Interviewer: What surface does this nanobody cover?

Designer: A mostly helical face of a DUF4254 domain-containing protein from Nocardia, with aromatic and aliphatic side chains bordered by charged residues and loops. The structures are computed, and every change in binding reflects how a structure prediction model rates the interface, with nothing measured.

Interviewer: Both chains are numbered sequentially, with no antibody numbering scheme.

The target, possibly one domain of the protein, is: MDEFVPPTALQRFRTGHEAGVARQIALPSARELVSALFGRHVAAHPLSRWACQLADLHDPQADPGHVSAAQICDLVHEIDLWIELHVPQHRLGAALHTETLGTVIDHIAATQNRIHAELSGWHGSDCPPLRAAWHRLAELVDSYDDLVHDVVRGVRRLPAPARGG

The starting nanobody is: EVQLQASGGGLVQAGGSLRLSCAASGSGYIPELVAWYRQSPGKERELVAKSYHFTTEMADSVKGRFTISNDAAKNTVDLQMNSLKPEDTAVYYCNAMGRQWEVKDQMILNVWGQGTQVTVSS

Predicted starting complex, target first:
């Protein structure tokens, strides 16, 4: 008969009053990421802030002379290092997902940037490129939420961060 | 079943102010772009203001007099209209494009509100 003491209020209580807030960092939902990207709230979670930075880098007019591809790779790597540090992924039988979470978040940020570009010219009428980008974002959002749910439950695991250089 | 409700119209003297509000209803609908349009009799509908991301865009004819504000907690976008002129007399419509987060597939909906009359007397 296995007896567990699952993570409980007692365990959270002990870790919750140590060095502050970092012990129970939940992953943001896709809704939280997208809400930050649309400017509906100030992004508090580190992943949401990095997603906003990725979105800015996908705008070629954001910084003249900017080398966007290299900086995107650096941000994705930074996200993936953060994930490796804060998200436990040592589960027997967990299926390996094909992309890192940083790459998945980059896809969301890039698609949001495309939507923002199309919205600048939108005048309330049907716009097939805008509708296609919104549909793509919906697919990415659903996939992100499913992935995060599975990772947190140990059903899936994420690839290791890519090596720099 | 997503609906937009525009409100706050009325009669006002030239130089006066009005505040229009566009409220979204429907389970889980979050507007990601909101626009205000107006239409005077015999004229085509024209864009007044558009809000998306951290960007607001105002028609040249209303810059400096109108401002747009977003209240994400109330799920509303308001149009503050100051220094109103008789030329601002029109039916004002709000339009939103957003997604309904509380339904499966997160449908993307382009929604128009009913108009609200603004009349500016000289």
């Amino acid at each position: 008969m296995d007896e567990f003491v699952p993570p409980t209020a007692l365990q959270r209580f002990r870790t919750g009053h140590e060095a502050g807030v970092a012990r129970q960092i939940a992953l943001p939902s896709a809704r939280e990421l997208v809400s930050a990207l649309f400017g509906r709230h100030v992004a508090a979670h580190p992943l949401s802030r990095w997603a906003c930075q990725l979105a800015d880098l996908h705008d070629p007019q954001a910084d003249p002379g900017h080398v966007s591809a290299a900086q995107i790779c650096d941000l994705v790597h930074e996200i993936d290092l953060w994930i490796e540090l804060h998200v436990p992924q040592h589960r027997l039988g967990a299926a390996l997902h094909t992309e890192t979470l940083g790459t998945v978040i980059d896809h969301i940020a890039a698609t949001q940037n495309r939507i923002h570009a199309e919205l600048s010219g939108w005048h309330g009428s049907d716009c097939p490129p805008l509708r296609a980008a919104w549909h793509r974002l919906a697919e990415l959002v659903d996939s992100y939420d499913d992935l995060v749910h599975d990772v947190v439950r140990g059903v899936r695991r994420l690839p290791a961060p890519a090596r720099g250089g | 079943e997503v609906q937009l409700q525009a409100s706050g119209g009325g009669l006002v003297q030239a130089g006066g102010s009005l505040r229009l509000s566009c409220a979204a209803s429907g389970s889980g609908y979050i507007p990601e772009l909101v626009a205000w349009y107006r239409q005077s009799p015999g004229k085509e509908r024209e864009l007044v203001a558009k809000s998306y991301h951290f960007t607001t865009e105002m028609a040249d004819s209303v810059k400096g007099r109108f401002t747009i504000s977003n209240d994400a907690a109330k799920n509303t976008v308001d149009l503050q209209m100051n220094s109103l002129k008789p030329e601002d007399t029109a039916v004002y419509y709000c339009n939103a494009m957003g997604r309904q987060w509380e339904v499966k597939d997160q449908m993307i909906l382009n929604v128009w509100g009913q108009g609200t009359q603004v009349t500016v007397s000289s």

What does G98N do, in the nanobody's CDR3?

Designer: Gly98 has no steady contact with the target. With asparagine, predicted binding is weaker, and the nanobody cannot be placed reliably. Contacts don't explain this, though the loop may need glycine's flexibility.

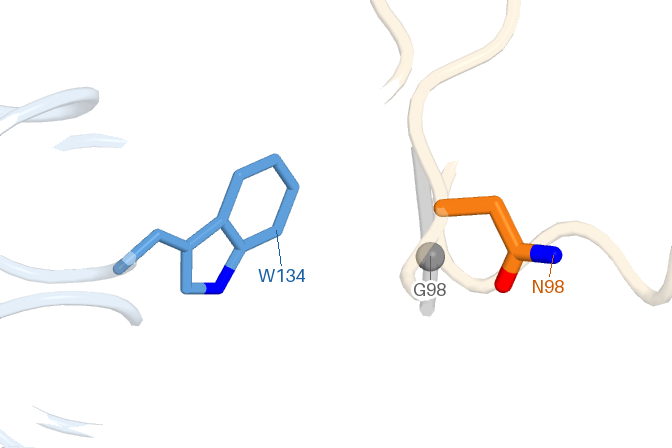
G98N near the target's Trp134, with the old side chain gray, the new one orange and target residues blue. Each close-up shows one of several predicted models, with close polar atoms joined by dashes; the discussion ignores those that don't recur across predictions.

Interviewer: What about K50Y and Y52G in CDR2, with E102F and D105S in CDR3?

Designer: Lys50 hydrogen-bonds to the target's backbone at Leu119, Ser120 and Trp122, and Tyr52 rests against Leu119 and Ser120. Glu102 forms a salt bridge with the target's Arg31, while Asp105 has no regular partner. Predicted affinity decreases. The pose is uncertain and no single edit can be blamed, so the starting design stays.

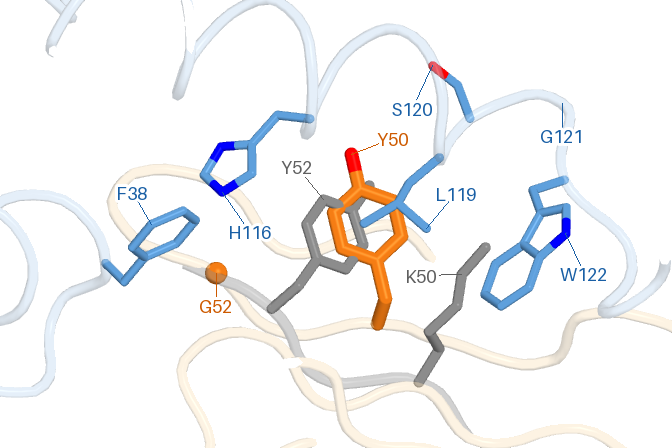
K50Y and Y52G beside target residues including Leu119, Ser120 and Trp122.

Interviewer: And Y52V alone, replacing the ring that lies against the target's Leu119 and Ser120?

Designer: Predicted binding is much stronger, making this the best design so far. Val52 keeps the Leu119 contact and meets the target's His116 instead of Ser120. A compact, branched side chain probably sits more comfortably against this helix, even though a few contacts elsewhere disappear.

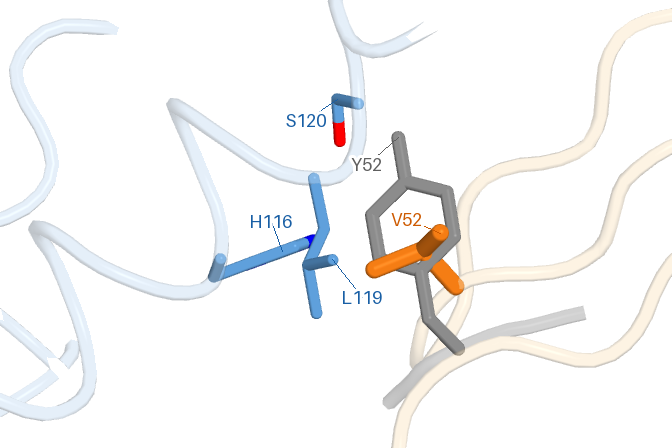
Y52V with the target's His116, Leu119 and Ser120.

Interviewer: With Val52 in place, how does Q106L fare?

Designer: Gln106, in CDR3, hydrogen-bonds to the target's Asp142. The edit is predicted to weaken binding and is dropped. Leucine lies against the target's Leu137 and Ala138, while the nanobody's Arg99 loses Leu137 and Glu102 loses its salt bridge. The new hydrophobic contact may come at the cost of disturbing the loop.

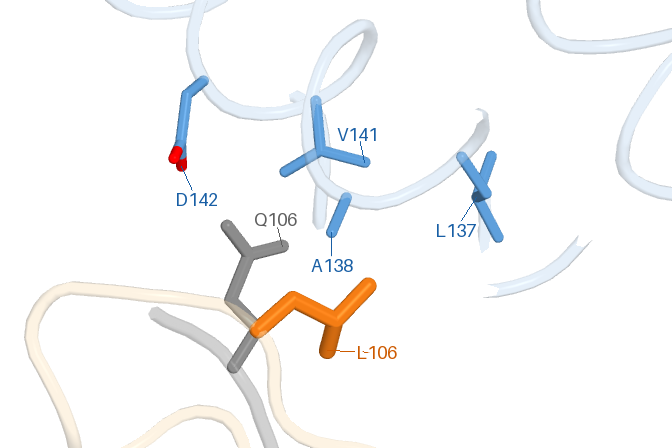
Q106L with the target's Leu137, Ala138, Val141 and Asp142.

Interviewer: Suppose we combine G28N in CDR1 with K50I, H53N and E102Y.

Designer: Gly28 grazes the target's Arg31, the salt-bridge partner of Glu102. Lys50 makes its three backbone hydrogen bonds. His53 bonds to the target's backbone at Leu37 and Phe38 and leans on Phe38 and His116. Predicted binding is greatly reduced, with no dependable pose. Losing several polar anchors at once is a plausible cause.

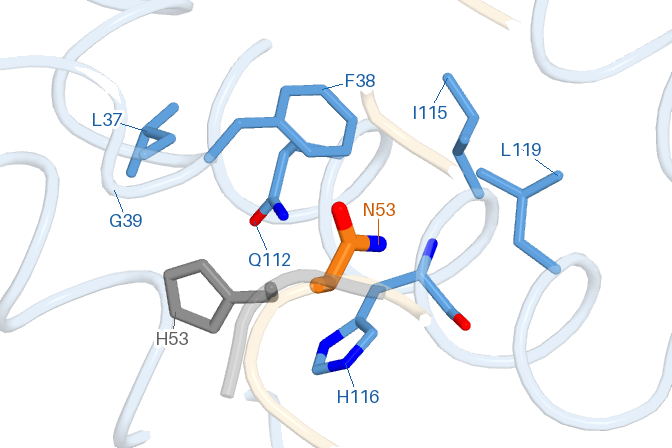
H53N, laid onto the earlier design's pose, near target residues including Leu37, Phe38 and His116.

Interviewer: How about E32L, H53G, M97I and Q106L?

Designer: Glu32, in CDR1, touches the target's Phe38 and hydrogen-bonds to Trp134. His53 sits against Phe38 and His116, Met97 against Trp122 and Trp134, and Gln106 bonds to Asp142. For this mutant, predicted affinity decreases. Leu32 contacts Phe38, Trp134 and Arg40, and Ile97 contacts Leu119 and Trp122, but Gly53 and Leu106 only brush the target. Lys50 also loses two hydrogen bonds, so the cost may be shared.

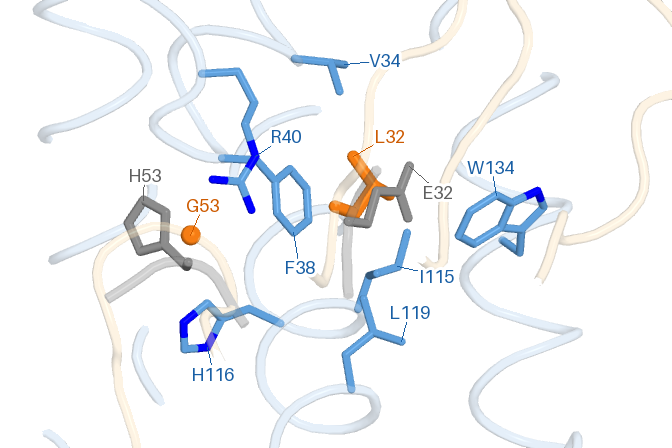
E32L and H53G among target residues including Phe38, His116 and Trp134.

Interviewer: What happens with V34D, K50Q, E102D and I108V?

Designer: The nanobody's Val34 skims the target's Arg40, Lys50 holds the backbone around Ser120, Glu102 pairs with Arg31, and Ile108 rests on Trp134. Predicted binding is far weaker, and no clear pose emerges. Shorter side chains may miss their partners, or aspartate may unsettle the nanobody's fold; this mutant can't separate those explanations.

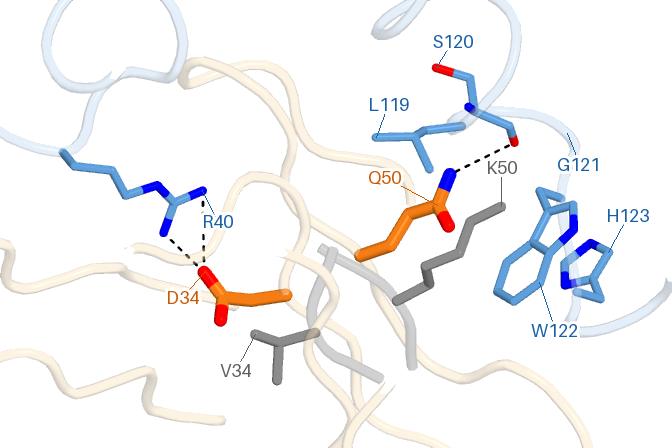
K50Q and V34D near the target's Arg40 and the stretch from Leu119 to His123.

Interviewer: What does E32L do by itself?

Designer: It replaces the glutamate that touches the target's Phe38 and hydrogen-bonds to Trp134, and it is predicted to weaken binding sharply. Leucine nestles among the target's Phe38, Ile115, Leu119 and Trp134, but the pose shifts. The nanobody's His53, Arg99 and Glu102 each lose a contact. A good local fit can apparently pull the rest of an interface out of register.

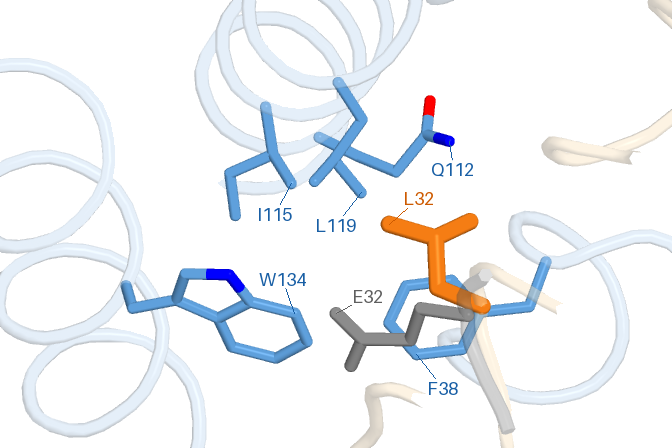
E32L with the target's Phe38, Gln112, Ile115, Leu119 and Trp134.

Interviewer: And E32M, V52Y, M97V and I108M together?

Designer: On the target, Glu32 meets Phe38 and Trp134, Val52 meets His116 and Leu119, Met97 spans Trp122 and Trp134, and Ile108 touches Trp134. Predicted binding is essentially unchanged, so the Y52V mutant remains the best design so far. Met32 keeps both neighbors, Tyr52 adds Ser120, Val97 retains only Trp122, and Met108 extends to Leu130 and Arg131. Gains and losses may be cancelling.

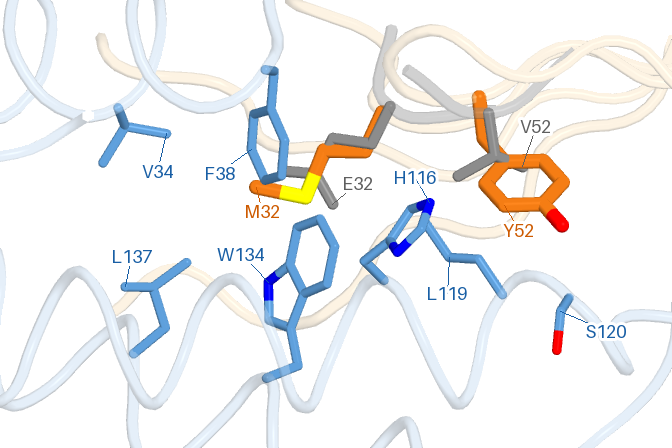
E32M and V52Y near target residues including Phe38, His116, Leu119 and Trp134.

Interviewer: Where do L33F, V52I, D105A and I108F lead?

Designer: Leu33 lies against the target's Leu119 and Trp122, Val52 against His116 and Leu119, and Ile108 against Trp134. Asp105 is near the like-charged Asp142. Predicted affinity decreases steeply. The three larger side chains find no new partners, Ala105 has no steady contact, and the nanobody's Glu32 and Gln106 lose hydrogen bonds. Added bulk may be crowding the interface.

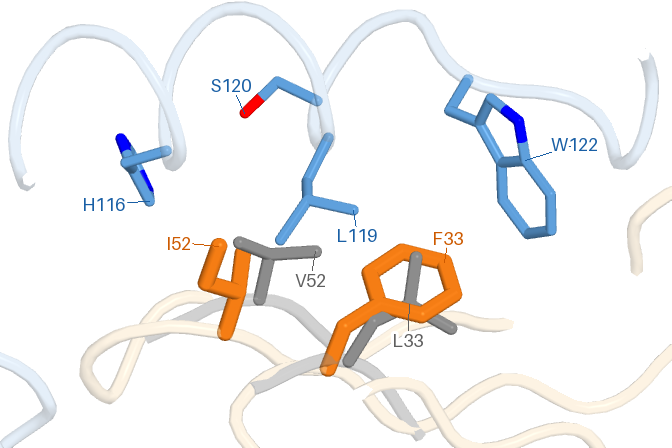
V52I and L33F with the target's His116, Leu119, Ser120 and Trp122.

Interviewer: What about I108M alone, where isoleucine touches just the target's Trp134?

Designer: This edit is predicted to strengthen binding, and it joins Val52 in the best design so far. Methionine contacts the target's Leu130 as well as Trp134, probably because it is longer and unbranched. The nanobody's Glu32 now hydrogen-bonds to Gln112 and rests against Trp134. Glu102's salt bridge disappears, which suggests that it is dispensable.

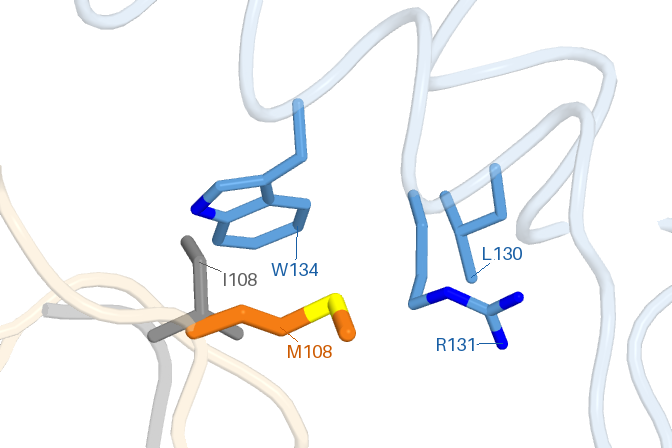
I108M with the target's Leu130, Arg131 and Trp134.

Interviewer: How does that design take R99F, in CDR3?

Designer: Arg99 lies along the target's Trp134 and Leu137. With phenylalanine, predicted binding is reduced. The ring keeps both contacts and adds Ala138, but the nanobody's Glu32 and Gln106 lose contacts with Trp134. A rigid ring may fit among these neighbors less well than flexible arginine.

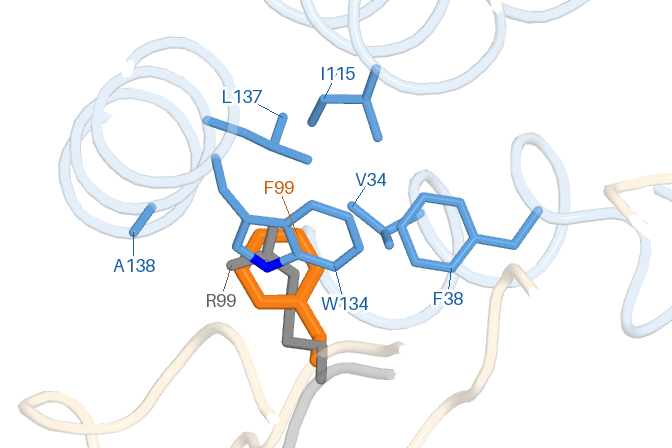
R99F among target residues including Trp134, Leu137 and Ala138.

Interviewer: And V52A, trimming the side chain that meets the target's His116 and Leu119?

Designer: Predicted binding is much weaker. Alanine makes no steady contact, and Glu32's hydrogen bond to the target's Gln112 goes too. Since valine also outperforms tyrosine in a single edit, the site seems to want an intermediate size, enough to reach the helix without crowding it.

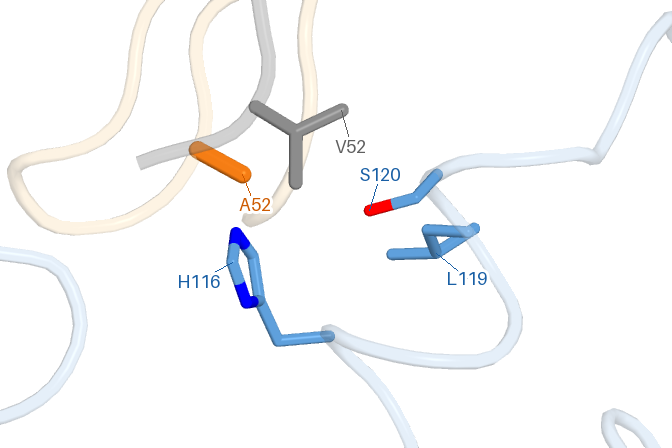
V52A with the target's His116, Leu119 and Ser120.

Interviewer: What does M108L do?

Designer: Met108 spans the target's Leu130 and Trp134, and replacing it is predicted to weaken binding. Like isoleucine, leucine reaches only Trp134, and the nanobody's Met97 loses that tryptophan as well. Reach seems to matter here beyond hydrophobicity, so methionine stays.

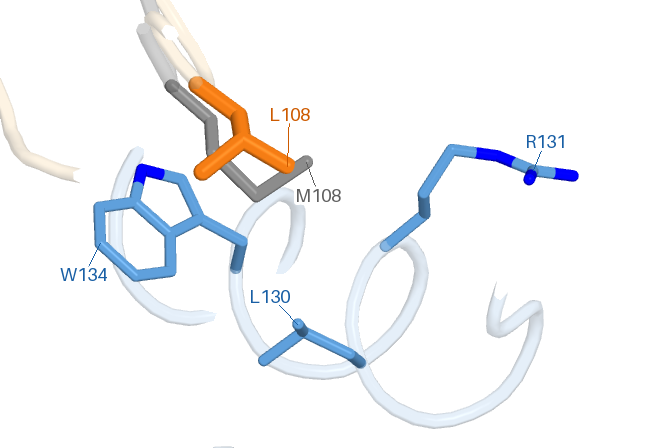
M108L with the target's Leu130, Arg131 and Trp134.

Interviewer: What about K50Q without other edits?

Designer: Lys50 hydrogen-bonds to the target's backbone at Leu119, Ser120 and Trp122. Predicted affinity decreases greatly, and the pose becomes unreliable. Backbone carbonyls exposed at a helix end suit lysine's positive tip, which shorter, neutral glutamine probably cannot replace. That fits the earlier mutants lacking Lys50, although they carry other edits.

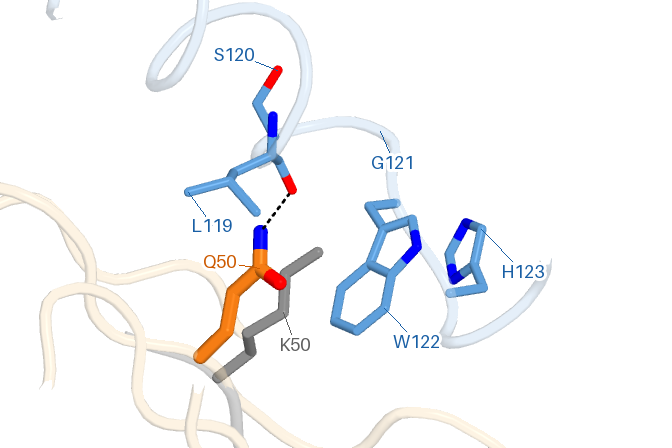
K50Q beside the target's Leu119, Ser120, Gly121, Trp122 and His123.

Interviewer: And W101E, in CDR3?

Designer: Trp101 covers the target's Ala30, Arg31, Val34 and Val141. With glutamate, predicted binding is far weaker and the nanobody has no trustworthy placement. Although an acid could in principle pair with Arg31, this patch is mostly nonpolar and probably needs a broad hydrophobic cover.

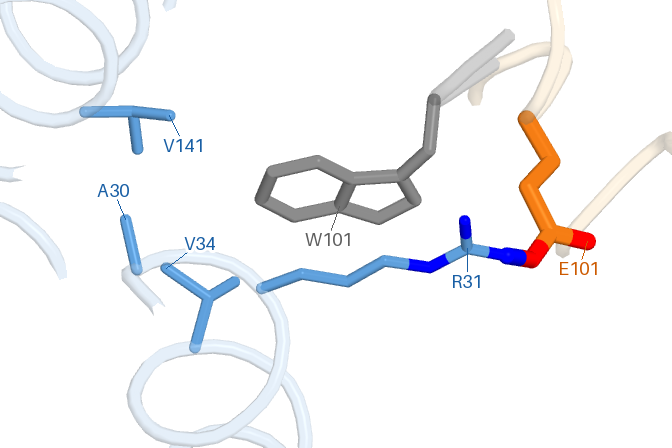
W101E with the target's Ala30, Arg31, Val34 and Val141.

Interviewer: How do G28E, T55D, M97I and M107I fare together?

Designer: Gly28 and Met107 lightly touch the target's Arg31 and Trp134, respectively. Thr55, in CDR2, has no steady partner, and Met97 contacts Leu119, Trp122 and Trp134. Predicted binding is improved, and all four enter the best design so far.

Glu28 forms a salt bridge with Arg31, Asp55 hydrogen-bonds to His116, Ile97 keeps methionine's three partners, and Ile107's backbone bonds to Trp134. The nanobody's Lys104 also pairs with the target's Asp146, while Gln106 loses its hydrogen bonds. Better charge matching around the rim may help, but no edit can be credited individually.

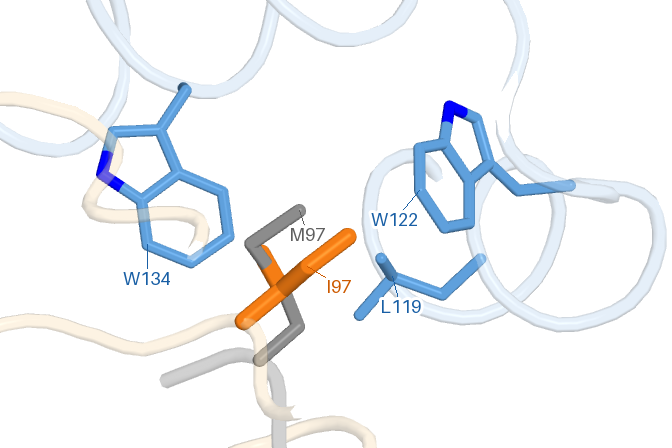
M97I with the target's Leu119, Trp122 and Trp134.

Interviewer: What does Q106L do in this setting?

Designer: Gln106 now only grazes the target's Trp134, Ala138 and Val141. The edit is predicted to weaken binding markedly and is dropped. Leucine settles against Leu137, while the nanobody's Glu32 and Ile97 lose Trp134 and Lys104 loses Asp142. There is no Gln106 hydrogen bond to lose this time, so a disturbed loop better explains both mutants with Q106L alone.

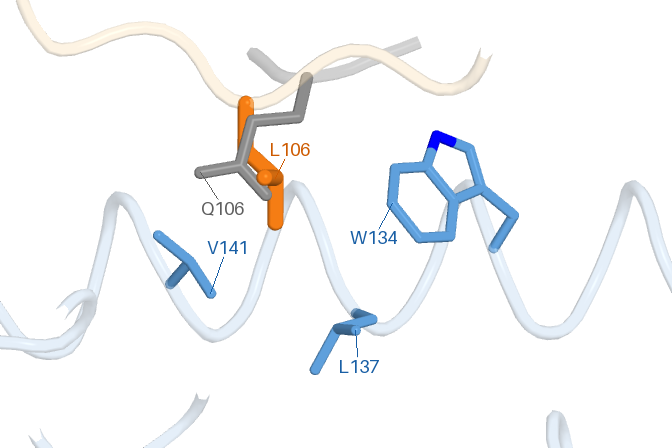
Q106L with the target's Trp134, Leu137 and Val141, the old binder laid onto the new pose.

Interviewer: Which design comes out best overall?

Designer: The one carrying G28E, Y52V, T55D, M97I, M107I and I108M. Its predicted binding is much stronger than the starting nanobody's, and its interface is modelled with confidence.

Its sequence is: EVQLQASGGGLVQAGGSLRLSCAASGSEYIPELVAWYRQSPGKERELVAKSVHFDTEMADSVKGRFTISNDAAKNTVDLQMNSLKPEDTAVYYCNAIGRQWEVKDQIMLNVWGQGTQVTVSS

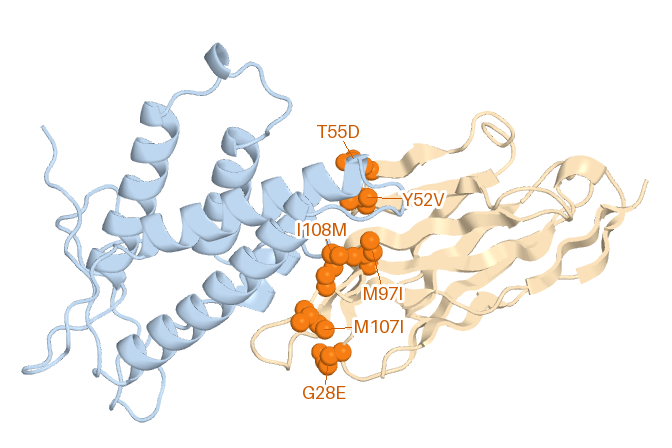
The final complex, with the target pale blue, the nanobody pale orange and side chains that differ from the start as orange spheres.

Interviewer: So what does this target want from a binder?

Designer: The predictions favor hydrophobic side chains of the appropriate size and shape, held by polar anchors. On the nanobody, that means compact Val52 against the target's His116 and Leu119, long Met108 reaching Leu130 beside Trp134, and broad Trp101 over Val34 and Val141. Lys50 supplies a positive tip for the target's backbone around Ser120. Leu33 and Ile97 cover Leu119 and Trp122, and His53 meets Phe38, though none of these three is tested alone.

At the rim, the predictions favor acids facing the target's Arg31 and His116, with the caveat that they arrive in a group of edits. They disfavor replacing the nanobody's Lys50, Gly98 or Trp101, shrinking Val52, and substituting leucine for Glu32 or Gln106 or phenylalanine for Arg99. Those three hydrophobic substitutions each make new local contacts while costing others nearby, and each reduces predicted binding.